Ranking minibinder variants against 3-deoxy-D-manno-octulosonate 8-phosphate phosphatase

The binder covers a patch of 3-deoxy-D-manno-octulosonate 8-phosphate phosphatase made of a short helix, the loops beside it and the start of the chain. This surface mixes nonpolar side chains, charged groups and exposed backbone.

Target sequence: MGNFKEDIARVRVIVLDVDGVMTDGGIIVTPEGEFIRKFHAKDGYALSYAMKRGYHVAIITGGRGRSLTVRFEMLGVEHVYTNCFHKIDALHELMQKLDVQAEEILYMGDDIPDIEPMLHVGMPVCPADAATEVVEVSRYVSQFKGGEGCVRDVVEQVMRARGDWYKPGDKAVAVTVASR

Starting binder, 73 residues: PTREEVVREARAFIAELRARIRAPGDTPDEIRAFYLRFARFHNDNADRFTADDPELRRLLREVLRLMKALRAQ

Predicted structure:
């Protein structure tokens, strides 16, 4: 296992679970069968910014619902795997599609279904309120809980490690309201 | 830090958590500051906590259990 600063600088692909990572894990199920989620605007900006700087962003979730497709279409995320029973299969498919190695992948998960893919990446990370078993396999624990900006925290860590994050004097990157 | 130093620090976190649980009154900012301190400790020593080390795994599990209990107050 290498130095954390060196290893996080190798990351080019950011893979995220949704519920309990980008959300607090709460889901409102409507009588019409829709799954309503609350996303964090700072996560959205960070992901949009990362993609504009050449990082790949991918979603691997066991969840479903229109709120997922609408959110990630608006953010412009091109690799979205929903309704996943075995997240490792989606991870392997993504790795083949992008021709990337484990060392180039950060995976943020929070619960038991995330453990297997987390063991197959170079930078497994989790939010502050992740399951005990997930923390045990994480190289980095965000101080923020799921849905409270932990994704923003991790994206900043990745991009700052390479000097890719905003610096004083840079032009502000315009991100539409729909991209947040 | 040596393995022995990491074990000692983990035990110090456990002792501090037990004291905070016995004397509740932490503000949300104080709890958040504690989480930051723990996150830094874990992250600086992640190679040891992810290794197959039963004692460190047991200590980490106890810290996490106590942190969960502190939040529930």
């Amino acid at each position: 296992m290498g130095n954390f600063k060196e290893d996080i600088a190798r990351v080019r692909v950011i893979v995220l679970d949704v519920d309990g990572v980008m959300t607090d894990g709460g889901i409102i199920v409507t009588p019409e069968g829709e799954f309503i989620r609350k996303f964090h605007a700072k996560d959205g900006y960070a992901l949009s910014y990362a993609m504009k700087r050449g990082y790949h962003v991918a979603i691997i979730t066991g969840g479903r619902g229109r709120s997922l497709t609408v959110r990630f279409e608006m953010l412009g995320v091109e690799h979205v795997y929903t309704n996943c029973f075995h997240k490792i299969d989606a991870l392997h498919e993504l790795m083949q599609k992008l021709d990337v190695q484990a060392e180039e992948i950060l995976y943020m998960g929070d619960d038991i279904p995330d453990i297997e893919p987390m063991l197959h990446v170079g930078m497994p990370v989790c939010p502050a309120d992740a399951a005990t078993e997930v923390v045990e396999v994480s190289r980095y624990v965000s101080q923020f809980k799921g849905g409270e900006g932990c994704v923003r925290d991790v994206v900043e860590q990745v991009m700052r490690a390479r000097g890719d994050w905003y610096k004083p004097g840079d032009k502000a990157v315009a991100v539409t309201v729909a991209s947040r | 830090p040596t393995r022995e130093e990491v074990v000692r620090e983990a035990r110090a976190f456990i002792a501090e958590l037990r004291a905070r649980i016995r004397a509740p009154g932490d503000t949300p900012d104080e709890i958040r500051a504690f989480y930051l301190r723990f996150a830094r400790f874990h992250n600086d020593n992640a190679d040891r906590f992810t290794a197959d080390d039963p004692e460190l795994r047991r200590l980490l599990r106890e810290v996490l259990r106590l942190m969960k209990a502190l939040r529930a107050q």

All structures and all shifts in binding described here come from computation, and none has been checked by experiment. Each mutant is made from, and compared with, the reference, meaning the best design so far.

Binder Asn43, in helix 2, rests against target Tyr140 and hydrogen bonds to the backbone of target Val141. What does N43L do?

Result: Predicted affinity falls sharply, and the mutant cannot be placed reliably on the target. Leucine is similar in size but has no amide, so the lost hydrogen bond is the likely cause.

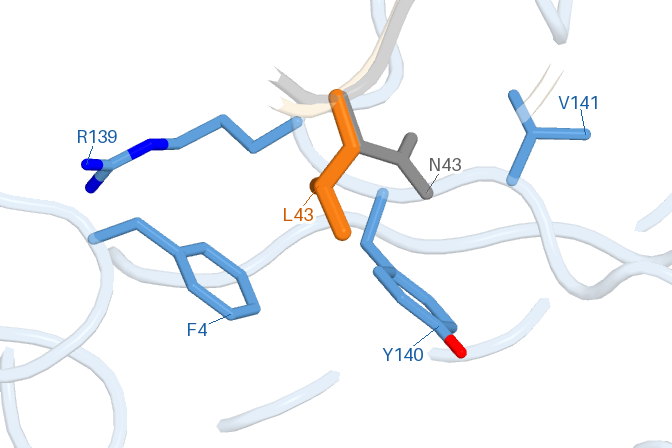
N43L overlaid on the reference pose, with the old side chain gray, the new one orange, and target Phe4, Arg139, Tyr140 and Val141 blue. Throughout, dashed lines are the polar contacts of just the one model drawn; the discussion ignores those that don't recur across predictions.

One turn along, binder Ala46 lies against target Arg139. How does A46L fare?

Result: There is a large fall in predicted affinity, with no dependable binding pose. A branched, nonpolar side chain may fit poorly beside the arginine.

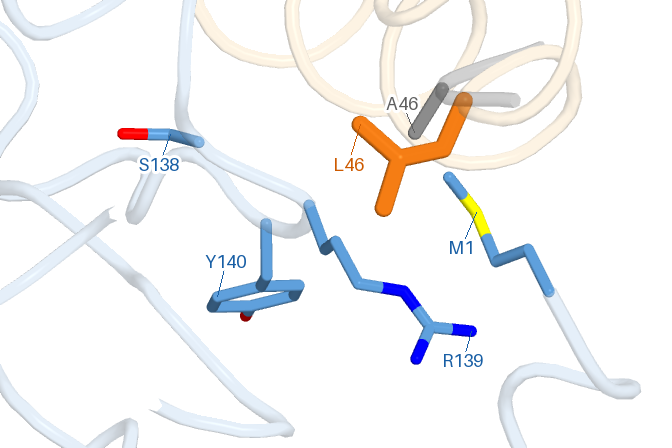
A46L overlaid on the reference pose, near target Met1, Ser138, Arg139 and Tyr140.

Binder Arg32, also in helix 2, makes no lasting contact with the target. What follows from reversing its charge with R32D?

Result: Predicted affinity rises, and this mutant becomes the reference. Asp32 has no steady partner either, so contacts do not explain the gain, though longer-range electrostatics might.

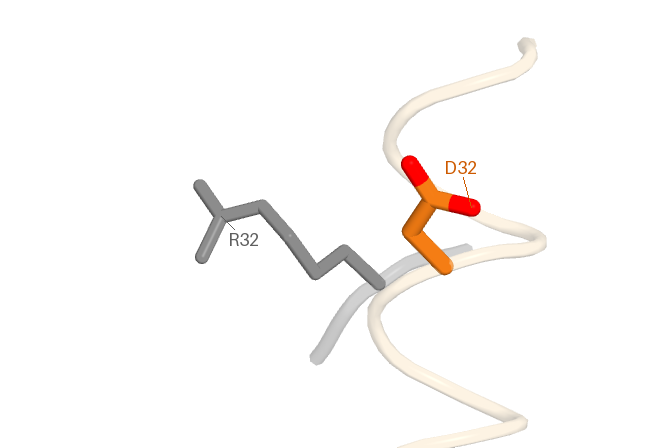
R32D, with no target residue near enough to draw.

What if N43M puts a flexible side chain where binder Asn43 meets target Tyr140 and Val141?

Result: Predicted affinity falls steeply, and the pose is uncertain. Flexibility apparently cannot replace the amide's bond to the backbone.

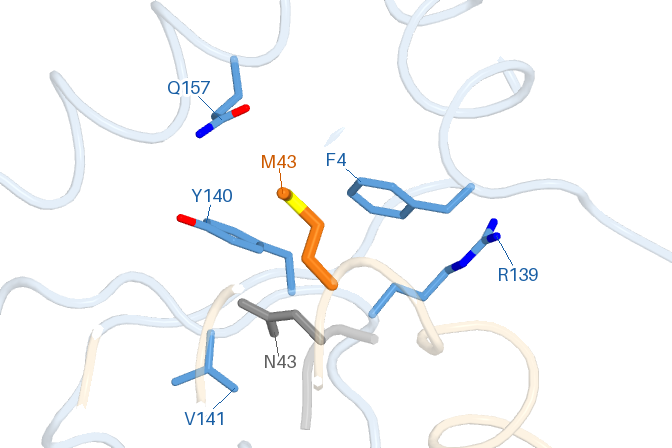
N43M among target Phe4, Arg139, Tyr140, Val141 and Gln157.

Binder Tyr35, in helix 2, only grazes target Ala128. What happens with Y35W?

Result: The swap raises predicted affinity and is kept. Trp35 hydrogen bonds to the backbone of target Ala128 and leans on target Val135, suggesting that the indole supplies both a well-placed donor and a broader nonpolar face. Binder Asp32 now forms a salt bridge with target Lys145, while binder Ala39 and Leu64 reach target Val141 and Glu136, respectively. Binder His42, Leu60 and Lys68 lose contacts.

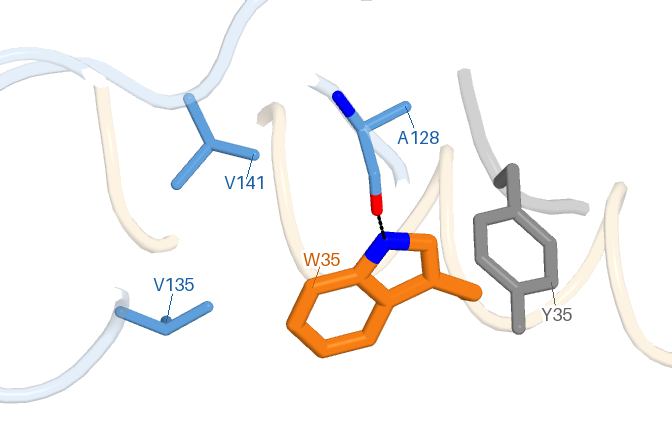
Y35W beside target Ala128, Val135 and Val141.

Binder Leu36, in helix 2, touches target Gln143, and binder Arg61, in helix 3, forms a salt bridge with target Glu136. What do L36G and R61E do together?

Result: Predicted affinity falls a long way. Gly36 loses the contact and Glu61 puts a negative charge near target Glu136, although binder Leu60 regains its packing there. Repulsion, lost packing and a helix loosened by glycine could all contribute.

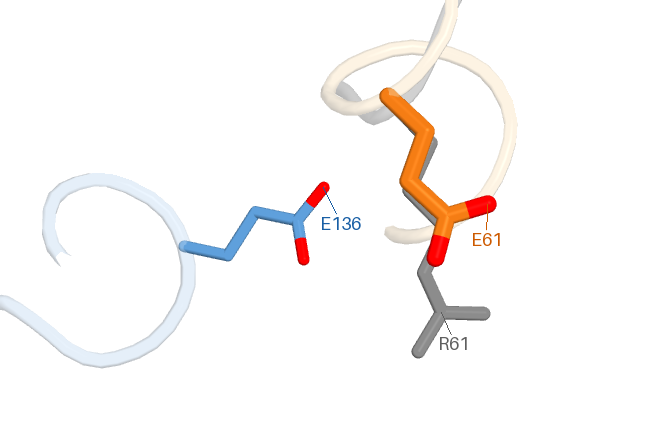
R61E next to target Glu136.

In the present reference, binder Ala46 only brushes target Arg139. How does A46L behave in this setting?

Result: Again predicted affinity falls heavily, and no convincing pose emerges. Leucine seems no easier to accommodate with Asp32 and Trp35 in the binder.

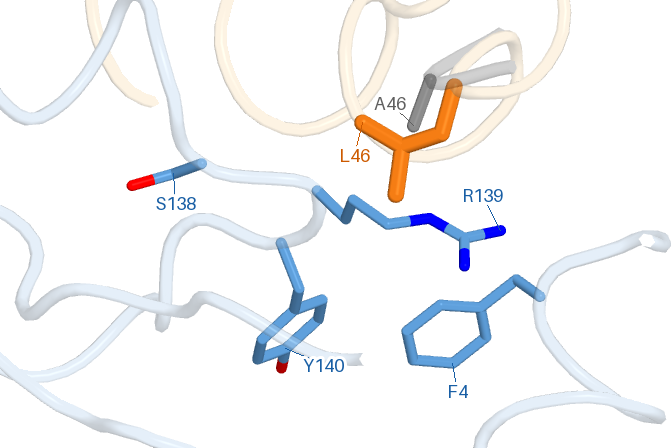
A46L overlaid on the reference pose, near target Phe4, Ser138, Arg139 and Tyr140.

Binder Asn43 sits against target Tyr140 and Val141, bonded to the latter's backbone, while binder Ala46 skims target Arg139. What about N43Y with A46D?

Result: The pair brings a large fall in predicted affinity and leaves the pose unresolved. Losing the asparagine may be enough, as in the single swaps, so the aspartate's share is unknown.

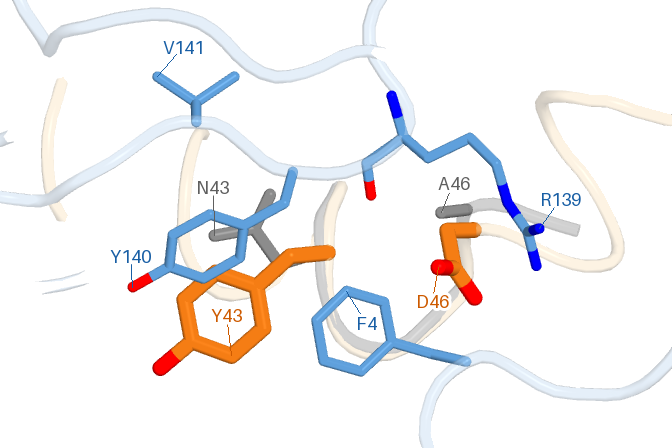
N43Y and A46D overlaid on the reference pose, with target Phe4, Arg139, Tyr140 and Val141.

What does A46Q make of the light contact between binder Ala46 and target Arg139?

Result: Predicted affinity is about level, so alanine stays. Gln46 lies against target Phe4 and Arg139 and hydrogen bonds to the arginine, and binder Leu60 settles against target Glu136, all without a net gain. Size alone is therefore unlikely to explain leucine's effect at position 46; shape or polarity probably matters.

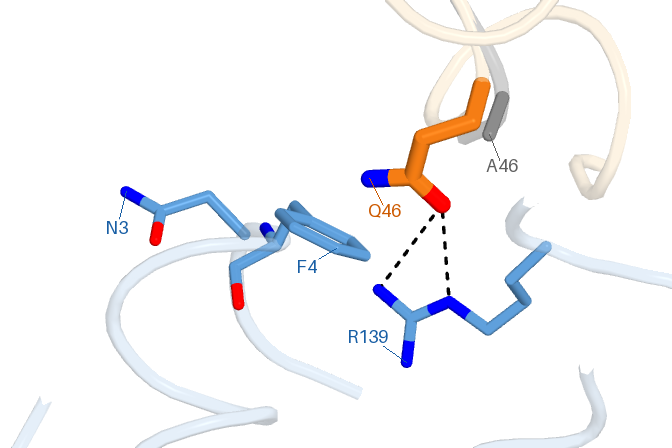
A46Q with target Asn3, Phe4 and Arg139.

Binder Leu60, in helix 3, hardly reaches target Glu136. What is the effect of L60K?

Result: Predicted affinity rises, giving a new reference. Lys60 lies along target Glu136 and hydrogen bonds to the backbone of target Val135, Glu136 and Ser138. Carbonyls left exposed at the end of a helix suit a positive donor, which probably explains the gain. Binder Asp47 also bonds to target Asn3, and binder Thr50 meets target Met1.

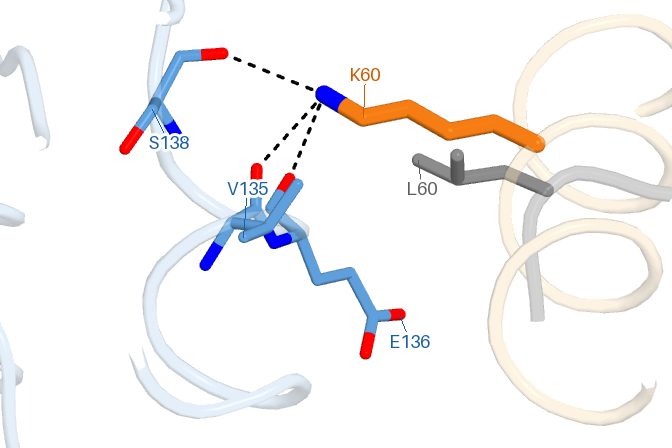
L60K with target Val135, Glu136 and Ser138.

With binder Lys60 bonded to that stretch of target backbone, how does K60I compare?

Result: Predicted affinity falls markedly. Ile60 scarcely touches target Glu136, and the contacts just gained by binder Asp47 and Thr50 disappear. A hydrocarbon side chain cannot bond to carbonyls, the likely source of the loss.

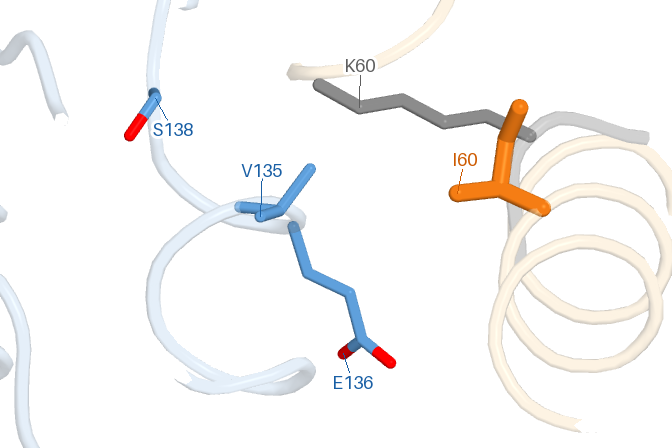
K60I with target Val135, Glu136 and Ser138.

Binder Thr50, in the loop between helices 2 and 3, touches target Met1 and Arg139. What does trimming a methyl group with T50S do?

Result: Predicted affinity hardly moves, and threonine is retained. Ser50 trades the packing for a hydrogen bond to target Arg139, while binder Asp47 loses its bond to target Asn3. These changes may cancel.

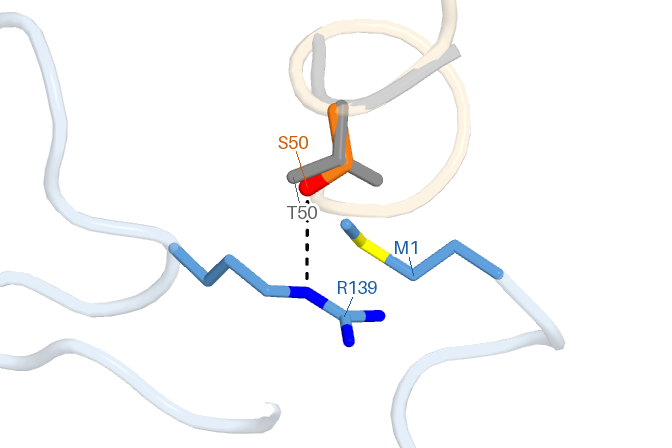
T50S near target Met1 and Arg139.

Binder Ala39, in helix 2, contacts target Val141, whereas binder Arg57, in helix 3, has no regular partner. What comes of A39I with R57M?

Result: Predicted affinity rises, and both swaps are carried forward. Ile39 spans target Ala128 and Val141, and Met57 just grazes target Glu136. Binder Asp47 loses its bond to target Asn3, and binder Thr50 leaves target Arg139. Fuller nonpolar packing is a plausible reason, but neither swap is tested alone.

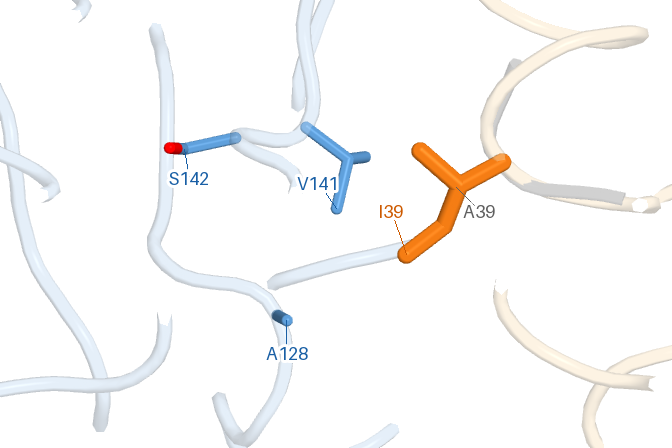
A39I beside target Ala128, Val141 and Ser142.

Binder Arg61 both lies against target Glu136 and pairs with its charge. Where does R61V rank?

Result: Predicted affinity is essentially unchanged, and the reference keeps arginine. Val61 still packs against the glutamate, so the salt bridge appears dispensable. Its loss alone probably does not explain the earlier double mutant containing R61E.

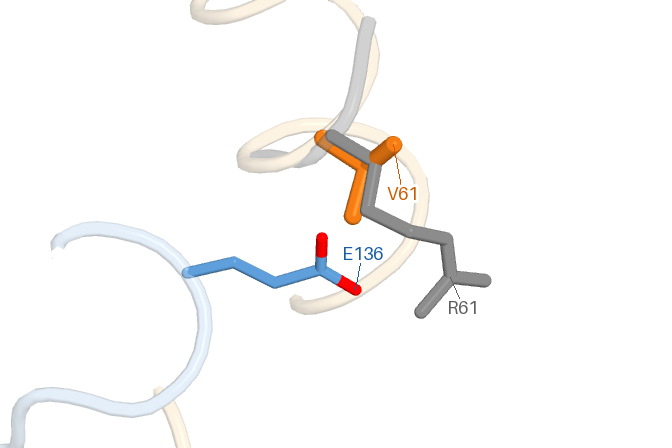
R61V next to target Glu136.

Binder Asp32 pairs with target Lys145, and binder Asn43 holds target Tyr140 and the Val141 backbone. What happens with D32K and N43D?

Result: Predicted affinity falls far below the reference, with no trustworthy pose. Lys32 may repel target Lys145, and Asp43 keeps asparagine's shape but lacks its side-chain donor. Either or both could be responsible.

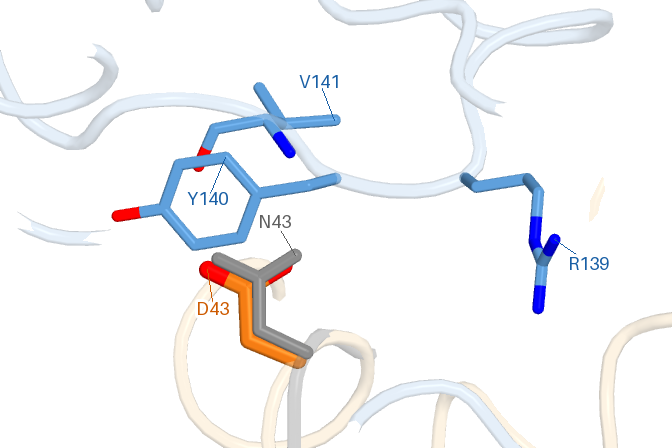
N43D overlaid on the reference pose, with target Arg139, Tyr140 and Val141.

Binder Lys60 bonds to the backbone of target Val135, Glu136 and Ser138. What does K60E do?

Result: The fall in predicted affinity is large, despite a new salt bridge from binder Asp47 to target Arg139. Glu60 merely brushes target Val135. It cannot donate to the carbonyls and is probably repelled by target Glu136.

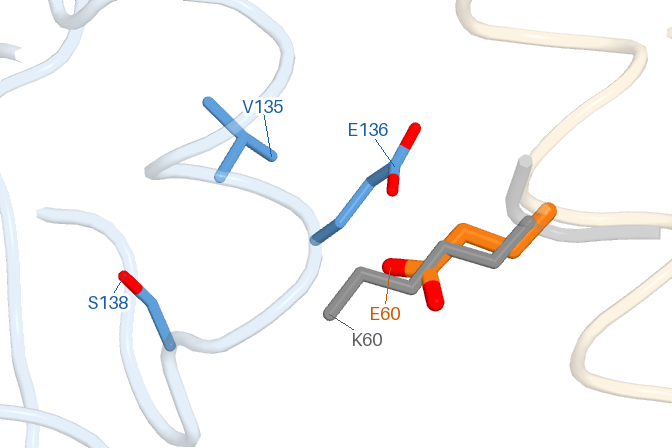
K60E with target Val135, Glu136 and Ser138.

The best design overall carries R32D, Y35W, A39I, R57M and L60K. Its predicted affinity is far above that of the start, and its interface is modelled with confidence.

Final sequence: PTREEVVREARAFIAELRARIRAPGDTPDEIDAFWLRFIRFHNDNADRFTADDPELMRLKREVLRLMKALRAQ

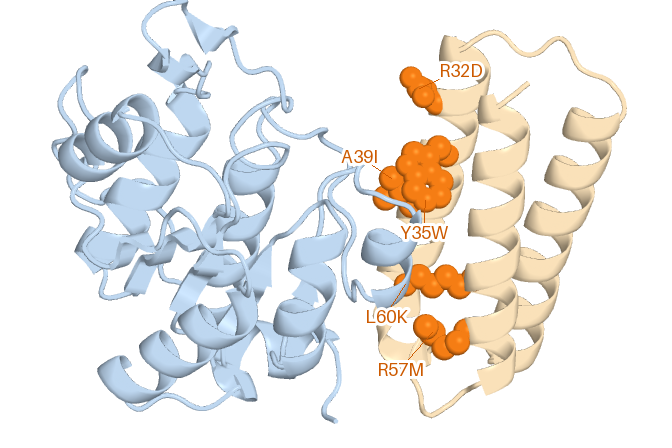
The final complex, with the target pale blue, the binder pale orange and side chains that differ from the start as orange spheres.

What does this target want from a binder? Above all, the predictions favor side chains that donate hydrogen bonds to its backbone: binder Asn43 to target Val141, binder Trp35 to target Ala128, and binder Lys60 to the end of the short target helix. They also favor aspartate at binder position 32, near target Lys145. Binder Leu36, Ile39 and Leu64 supply nonpolar packing, although their separate contributions are untested, as is that of Met57.

Other binder positions look more forgiving: 46 accepts alanine or glutamine, 50 threonine or serine, and 61 arginine or valine. The predictions argue against replacing Asn43, placing leucine at 46, putting a nonpolar or acidic residue at 60, or combining glycine at 36 with glutamate at 61.